# Mutational analysis of a minibinder against a bacterial DUF3173 domain-containing protein

The binder covered a mostly helical surface of its target, a bacterial DUF3173 domain-containing protein. Isoleucine and leucine side chains lay there among acidic residues and glutamines, with a valine and a phenylalanine toward one end. The target sequence may represent a single domain of the protein.

Target sequence: MSKKTVNHKKLMELGFPEHTSRDIIRQAKAIAVQEFKETSVFSNNMIELSKSPFENARLDLAPTYIVEDLLGFRLLSE

Starting sequence of the 72-residue minibinder: DPELVRRIRRLIDRLARLVPRAGDPRQKALALKYIRSGRSVAREYVAGRKSSLDVRVAMYYLRRGIRRVEAQ

Backbone model:
């Protein structure tokens, strides 16, 4: 079963160094936040109470589809 | 990596051709922003001041801009 989010440890299992793995997750989280904000701009400004969970700097999770897009290949598809 | 530079340049060119057809001024403004940012990132990458991850992030935004304009 494919997981909807991925952490840096999963990237390290694929062979990425720890620093690179954490940077990929950090960048994917930032993309998710920006995507959420852009949706609010196109929809209306009344969605100010909606915040992306990926804004949490301590969260070691990013959307799998964004990480796959950055890497150019699919992560585990079990 | 010359292949990565070619890939981002193609995305920049594709989005630039689509911008005149964007009906929503907000989408047009975002597309122009991603084009400018993508060009800057590509130059900085060639100069050694940006990483391949920086380029891939810029490519993500360029692809998203393309999809949004094409969906209109």
């Amino acid at each position: 079963m494919s997981k909807k989010t991925v952490n840096h440890k999963k990237l390290m299992e694929l062979g990425f160094p720890e620093h690179t793995s954490r940077d990929i997750i950090r960048q994917a989280k930032a993309i998710a936040v920006q995507e959420f904000k852009e949706t609010s701009v196109f929809s209306n400004n009344m969605i100010e109470l909606s915040k992306s969970p990926f804004e949490n700097a301590r969260l070691d999770l990013a959307p799998t589809y964004i990480v796959e897009d950055l890497l150019g290949f699919r992560l585990l598809s079990e | 990596d010359p292949e990565l530079v070619r890939r981002i340049r193609r995305l920049i060119d594709r989005l630039a051709r689509l911008v005149p057809r964007a009906g929503d001024p907000r989408q047009k403004a975002l597309a122009l922003k991603y084009i400018r940012s993508g060009r800057s990132v590509a130059r900085e990458y060639v100069a050694g001041r940006k990483s391949s991850l920086d380029v891939r992030v810029a490519m993500y935004y360029l692809r998203r801009g393309i999809r949004r304009v094409e969906a209109q």

The binder's third helix lay across target Ile24, Ile31, Ile66 and Leu70 and reached the carboxylates of Glu35, Glu38 and Asp69. Its second helix faced target Glu38, Val41 and Phe42. Each variant was made from, and compared with, the best design so far, termed the reference. All structures and binding effects described here were computed, and only experiments could confirm them.

## p.Asp54Trp

Binder Asp54, in the third helix, only grazed target Gln27. Its replacement with tryptophan was predicted to be severely damaging. The variant could not be placed reliably on the target, so the cause remained uncertain, although a bulky indole may not have fitted at the margin of the interface.

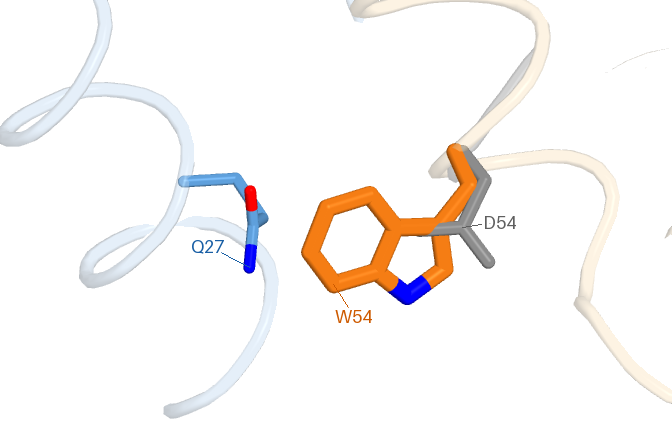
The p.Asp54Trp site with target Gln27, showing the old side chain in gray, the new one in orange and the target in blue. The close-ups each come from a single predicted structure, whose polar contacts are dashed; the text counts only contacts that most of the models share.

## p.Arg26Trp

In the binder's second helix, Arg26 rested against target Val41 and hydrogen-bonded to its backbone. With tryptophan here, the design was predicted to bind worse. Trp26 lay against target Phe42 instead, while binder Gln27 and Leu30 lost their contacts with that ring. The indole seemed to displace its neighbours as well as forfeiting the hydrogen bond.

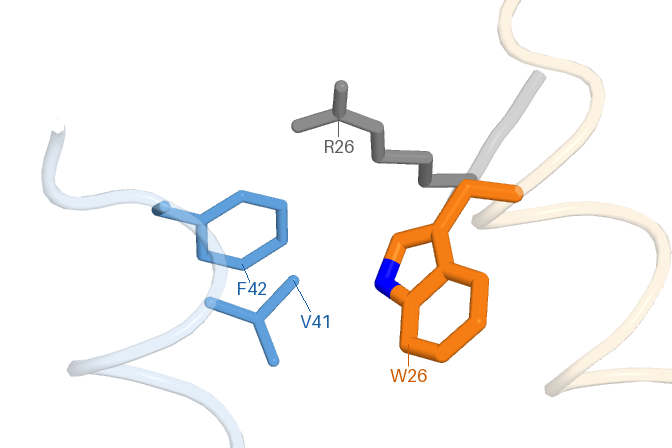
The p.Arg26Trp mutation beside target Val41 and Phe42.

## p.Val57Leu

Binder Val57 sat in the third helix against target Gln27 and Ile31. Lengthening it to leucine was predicted to diminish binding sharply, and no dependable model of the complex emerged. Since both side chains are hydrophobic, the likely difficulty was fit, with too little room for the longer one.

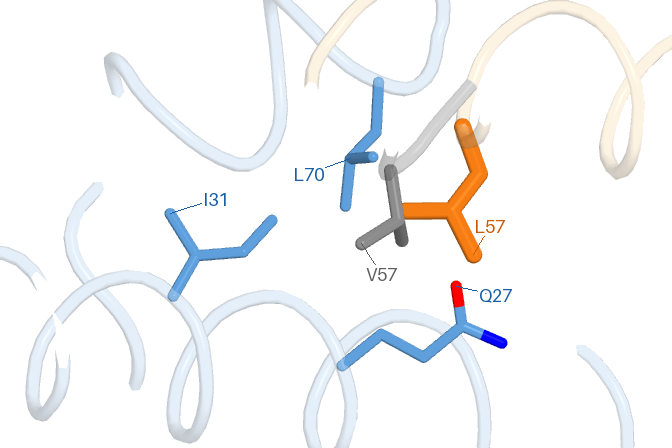
The p.Val57Leu mutation with target Gln27, Ile31 and Leu70.

## p.Tyr34Leu

Tyr34, on the binder's second helix, formed a hydrogen bond with target Glu38. The predicted effect of leucine at this position was negative. The binding geometry became uncertain, but leucine has no hydroxyl to offer a carboxylate, which could account for the decline.

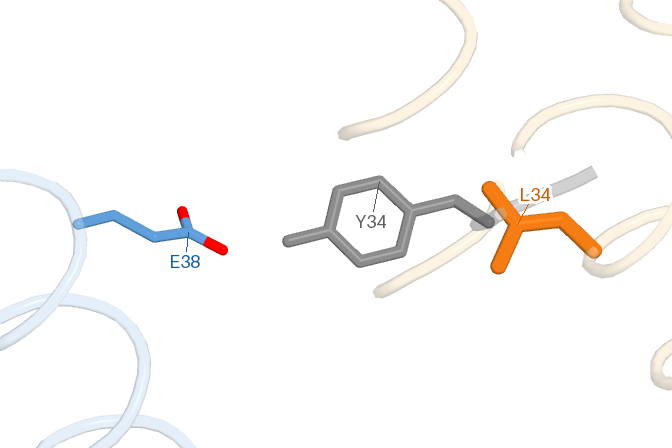
The p.Tyr34Leu mutation near target Glu38.

## p.Arg63Glu

Binder Arg63, in the third helix, made a salt bridge with target Asp69. Substituting glutamate was expected to hurt considerably. No convincing bound arrangement was found, plausibly because an attractive charge pair had become a repulsive one on an already acidic surface.

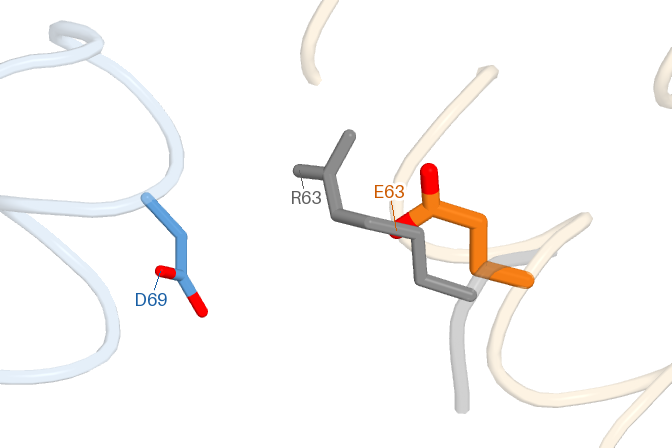
The p.Arg63Glu mutation with target Asp69.

## p.Tyr60Ile

From the binder's third helix, Tyr60 lay against target Ile31, Ile66 and Asp69. Isoleucine was predicted to be tolerated, with no clear gain, and the starting design remained the reference.

Ile60 kept target Ile31 and Asp69 as partners and exchanged Ile66 for Leu70. Binder Arg64 gained a hydrogen bond to the backbone of target Ile31 but lost its salt bridge to Glu38. Binder Arg26 also lost its hydrogen bond to target Val41, and binder Leu53 its contact with target Gln27. These changes may have roughly offset one another.

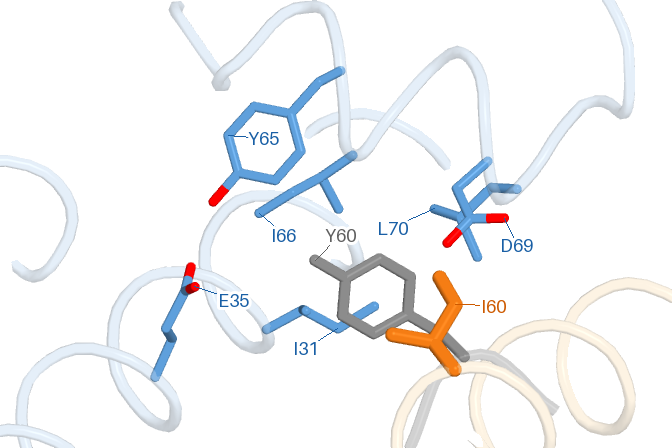
The p.Tyr60Ile mutation among target residues including Ile31, Ile66, Asp69 and Leu70.

## p.Arg63Lys

Lysine replaced binder Arg63, the salt-bridge partner of target Asp69. This variant was predicted to bind better and became the reference. Lys63 formed the same salt bridge, so the contacts alone did not explain its advantage. Taken with the glutamate variant, the result suggested that a positive charge suited this position.

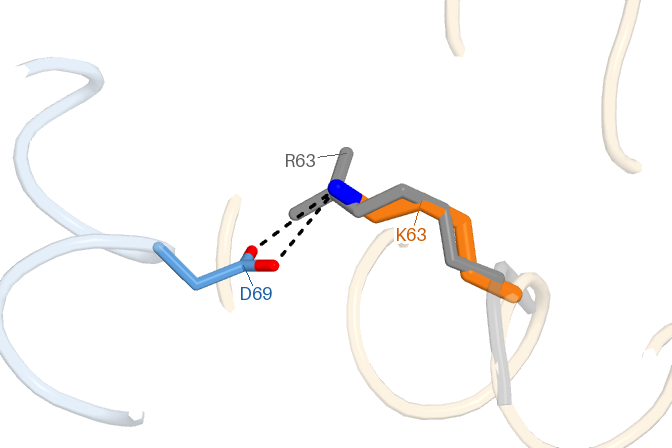
The p.Arg63Lys mutation with target Asp69.

## p.Tyr60Ile

Binder Tyr60, still in contact with target Ile31, Ile66 and Asp69, was changed to isoleucine in the design carrying Lys63. Here the mutation was predicted to diminish binding, and it was not retained.

Ile60 again touched target Ile31, Asp69 and Leu70, and binder Arg64 again gained a hydrogen bond to the backbone of target Ile31. These contacts did not reveal why the outcome differed. Binder positions 60 and 63 lie about one helical turn apart and both met target Asp69, so their effects may have been coupled.

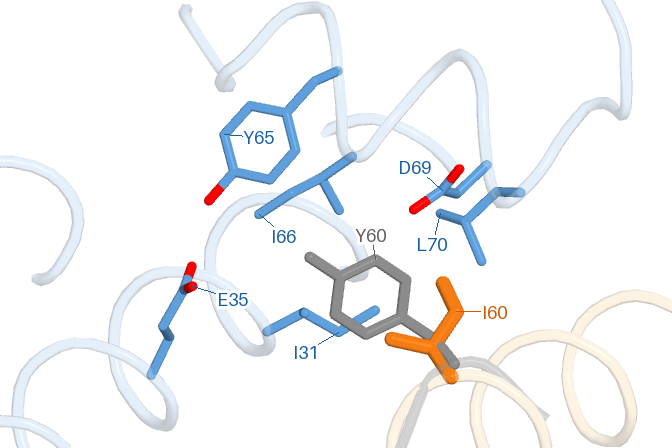
The p.Tyr60Ile site with target Ile31, Glu35, Tyr65, Ile66, Asp69 and Leu70.

## p.Tyr60Asn

Asparagine was next placed where binder Tyr60 spanned target Ile31, Ile66 and Asp69. The predicted effect was strongly negative, and the binder had no well-defined position on the target. A short, polar amide was probably unable to cover the isoleucines as the aromatic ring had.

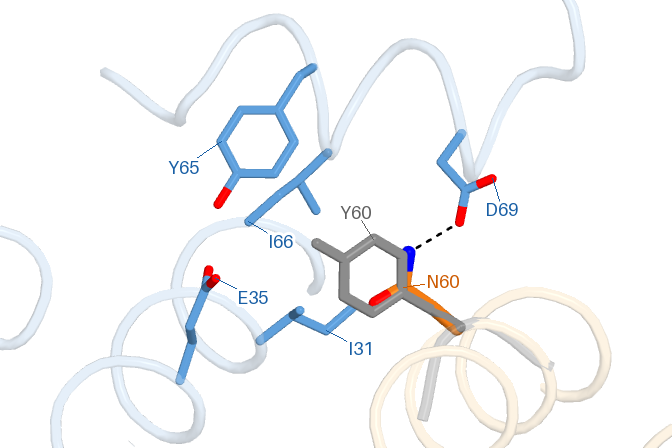
The p.Tyr60Asn mutation among target residues including Ile31, Ile66 and Asp69.

## p.Gln27Leu

The binder's own Gln27, in the second helix, leaned on target Phe42. Mutation to leucine was predicted to be advantageous and was carried forward with Lys63. Leu27 touched the same phenylalanine, and a nonpolar side chain was presumably a better match for that ring than an amide.

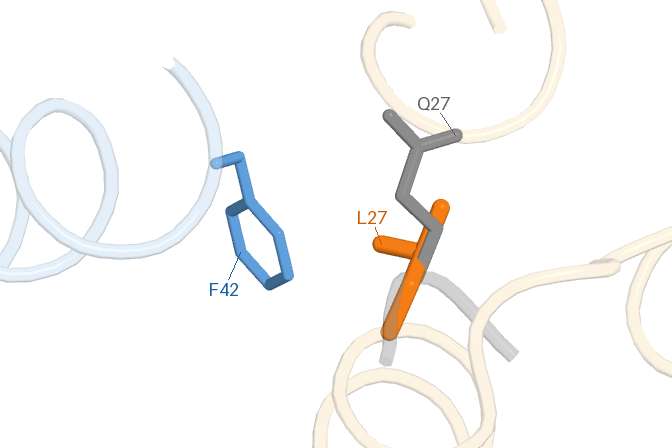
The binder mutation p.Gln27Leu beside target Phe42.

## p.Arg64Lys

Binder Arg64, in the third helix, lay along target Glu35 and formed salt bridges with both Glu35 and Glu38. Lysine was expected neither to help nor to hurt, leaving the reference unchanged. Lys64 reproduced these interactions, which suggested that a long, positively charged side chain mattered more than the guanidinium group itself.

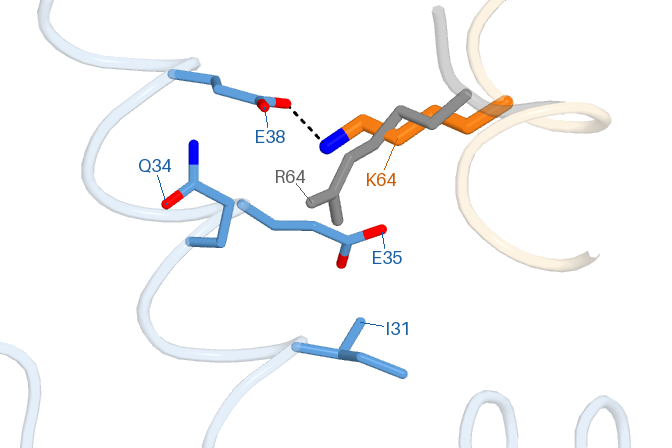
The p.Arg64Lys mutation with target Ile31, Gln34, Glu35 and Glu38.

## p.Asp24Val, p.Tyr60Leu and p.Tyr61Ala

This variant put valine at binder Asp24, leucine at Tyr60 and alanine at Tyr61. Asp24, in a loop, had only brushed target Phe42. In the third helix, Tyr60 had covered target Ile31, Ile66 and Asp69, and Tyr61 had met target Ile31 and Gln34.

The combination was predicted to bind far worse and yielded no trustworthy complex. Removing both aromatic rings from around target Ile31 was a plausible cause, although the separate contributions of the mutations could not be resolved.

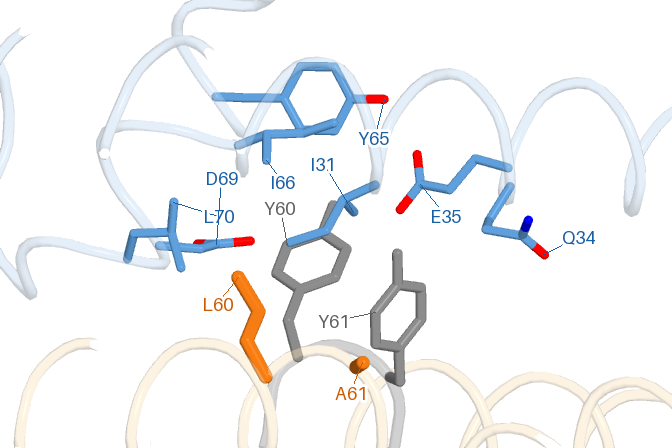
The p.Tyr60Leu and p.Tyr61Ala mutations among target residues including Ile31, Gln34, Ile66 and Asp69.

## p.Leu30Lys

Leu30, in the binder's second helix, nestled against target Glu38 and Phe42. Lysine at this site was predicted to be damaging. Lys30 formed a salt bridge with target Glu38, but neither it nor binder Leu27 stayed against Phe42. The new charge pair apparently did not compensate for the lost hydrophobic contact.

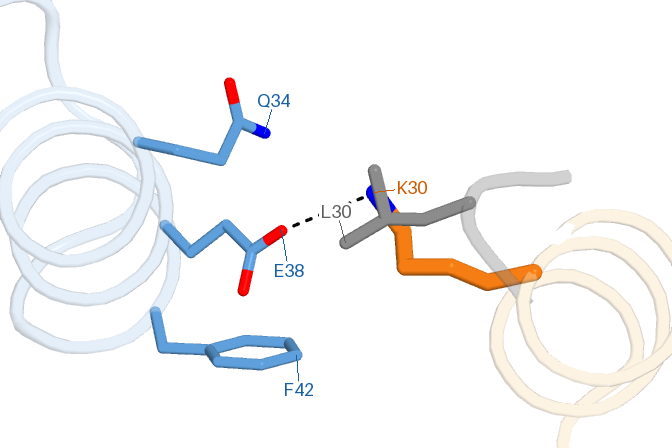
The p.Leu30Lys mutation with target Gln34, Glu38 and Phe42.

## p.Arg68Leu

Near the end of the third helix, binder Arg68 made a salt bridge with target Glu38 and touched Phe42. Leucine was predicted to be tolerated without benefit, so arginine stayed. Leu68 made no persistent contact with the target, implying that the arginine's interactions added little overall, perhaps because binder Tyr34 and Arg64 also engaged target Glu38.

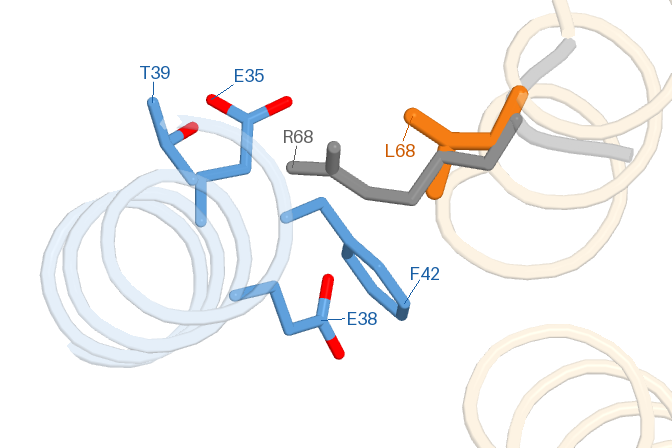
The p.Arg68Leu mutation with target Glu35, Glu38, Thr39 and Phe42.

## p.Gly23Arg, p.Tyr61Trp and p.Gly65Ser

Binder Gly23 became arginine, Tyr61 tryptophan and Gly65 serine. Tyr61 had rested on target Ile31 and Gln34, whereas Gly23 in a loop and Gly65 in the third helix had no lasting contact with the target. Together, the mutations were predicted to boost binding, and all three entered the reference.

Trp61 kept the tyrosine's partners and extended to target Glu35, while Arg23 and Ser65 made no stable contact. The larger ring may have improved packing. Replacing the glycines could also have stiffened the binder, and the added charge could have suited the acidic surface, so no single mutation could be credited.

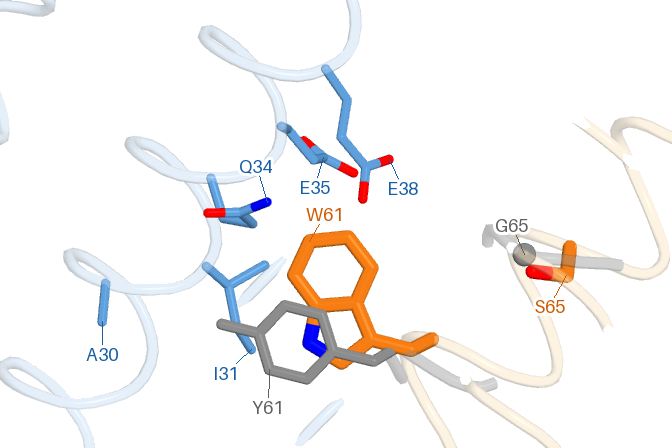
The p.Tyr61Trp and p.Gly65Ser mutations with target Ala30, Ile31, Gln34, Glu35 and Glu38.

## p.Tyr60Leu

In the new reference, binder Tyr60 contacted target Ile31, Glu35, Ile66 and Asp69 and hydrogen-bonded to Glu35. Leucine, introduced alone, was predicted to diminish binding greatly.

Leu60 retained only target Ile31 and Asp69. Binder Val57 gained contact with target Leu70, but binder Arg64 lost its salt bridge to target Glu38. The tyrosine's reach and hydroxyl probably both contributed. Isoleucine's milder effects might reflect its different branching or the different references in which it was tested.

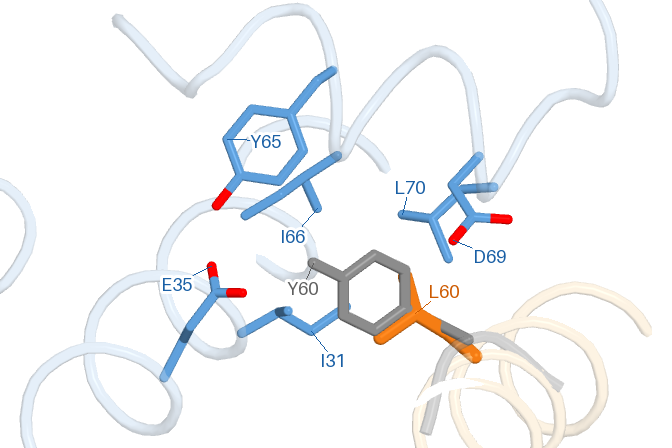
The p.Tyr60Leu mutation among target residues including Ile31, Glu35, Ile66 and Asp69.

## p.Leu30Ile, p.Lys63Leu and p.Arg68Pro

Isoleucine replaced binder Leu30, which had lain against target Glu38 and Phe42, and leucine replaced binder Lys63, which had paired with target Asp69. Proline replaced binder Arg68, which had bridged to target Glu38 and touched Phe42. This set was expected to hurt substantially.

None of the new residues maintained contact with the target. Binder Arg26 also left target Phe42, although binder Val57 reached target Leu70. Lost packing, lost salt bridges and distortion of the helix by proline could each have played a part.

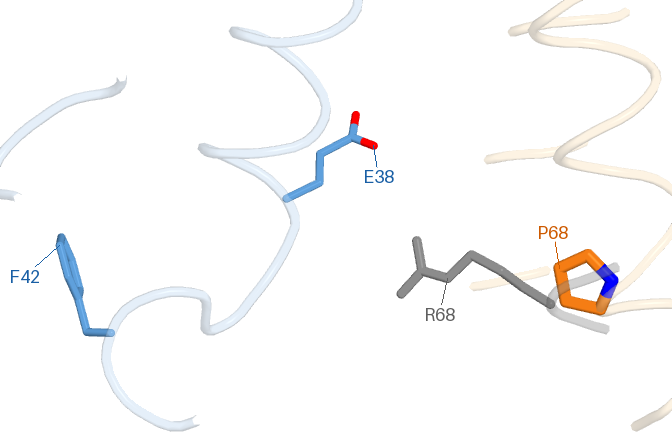
The p.Arg68Pro mutation with target Glu38 and Phe42.

## p.Arg26Lys, p.Leu27Gln and p.Arg64Pro

Binder Arg26 became lysine, Leu27 reverted to glutamine and Arg64 became proline. Arg26 had hydrogen-bonded to the backbone of target Val41 and lain against Phe42, which binder Leu27 by now only skimmed. Arg64 had rested along target Glu35 and formed salt bridges with it and Glu38. The variant was predicted to bind much worse.

Binder Gln27 touched target Phe42, but Lys26 scarcely reached target Val41 and Pro64 had no sustained contact. Binder Arg68 also lost its salt bridge to target Glu38. Proline lacks the backbone amide hydrogen that a helix uses and may have disrupted the third helix, though its effect was not isolated.

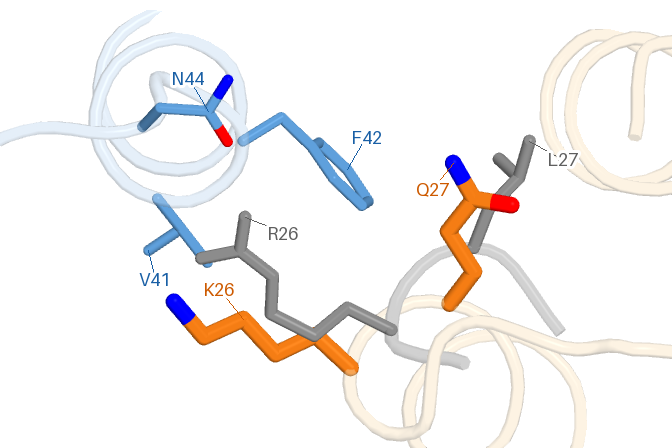
The p.Arg26Lys and p.Leu27Gln mutations with target Val41, Phe42 and Asn44.

## The resulting design and the preferences of the target

The best design carried p.Gly23Arg, p.Gln27Leu, p.Tyr61Trp, p.Arg63Lys and p.Gly65Ser. It was predicted to bind far better than the starting design, and its interface was modelled with confidence.

Final sequence: DPELVRRIRRLIDRLARLVPRARDPRLKALALKYIRSGRSVAREYVAGRKSSLDVRVAMYWLKRSIRRVEAQ

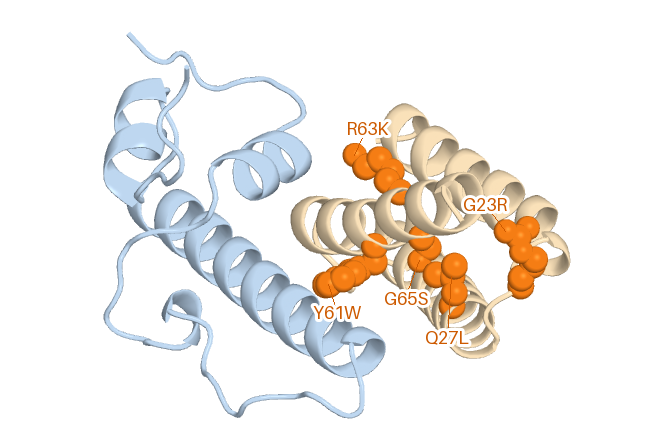
The whole final complex, with the target in pale blue, the binder in pale orange and the side chains that differ from the start as orange spheres.

The predictions favored a closely fitted core around target Ile31, formed by a compact valine at binder position 57, tyrosine at 60 and an aromatic residue at 61. No replacement improved on Tyr60, and tryptophan at 61 was supported only in combination with Arg23 and Ser65. Binder Leu53 and Arg56 extended this surface toward target Ile24 and Leu70, respectively, but were never varied.

Around the core, the predictions favored partners for the target's carboxylates: lysine at binder position 63 for Asp69, arginine or lysine at 64 for Glu35 and Glu38, and a hydrogen-bonding tyrosine at 34 for Glu38. The salt bridge from binder position 68 appeared dispensable. Near target Val41 and Phe42, the preferred binder residues were leucines at 27 and 30 and an arginine at 26 that could reach the target backbone.

The predictions disfavored tryptophan at binder positions 26 and 54, leucine at 34 and 57, smaller side chains at 60, a negative charge at 63, and trading hydrophobic contact for a salt bridge at 30. Proline in the third helix also appeared best avoided, although it was tested only alongside other mutations.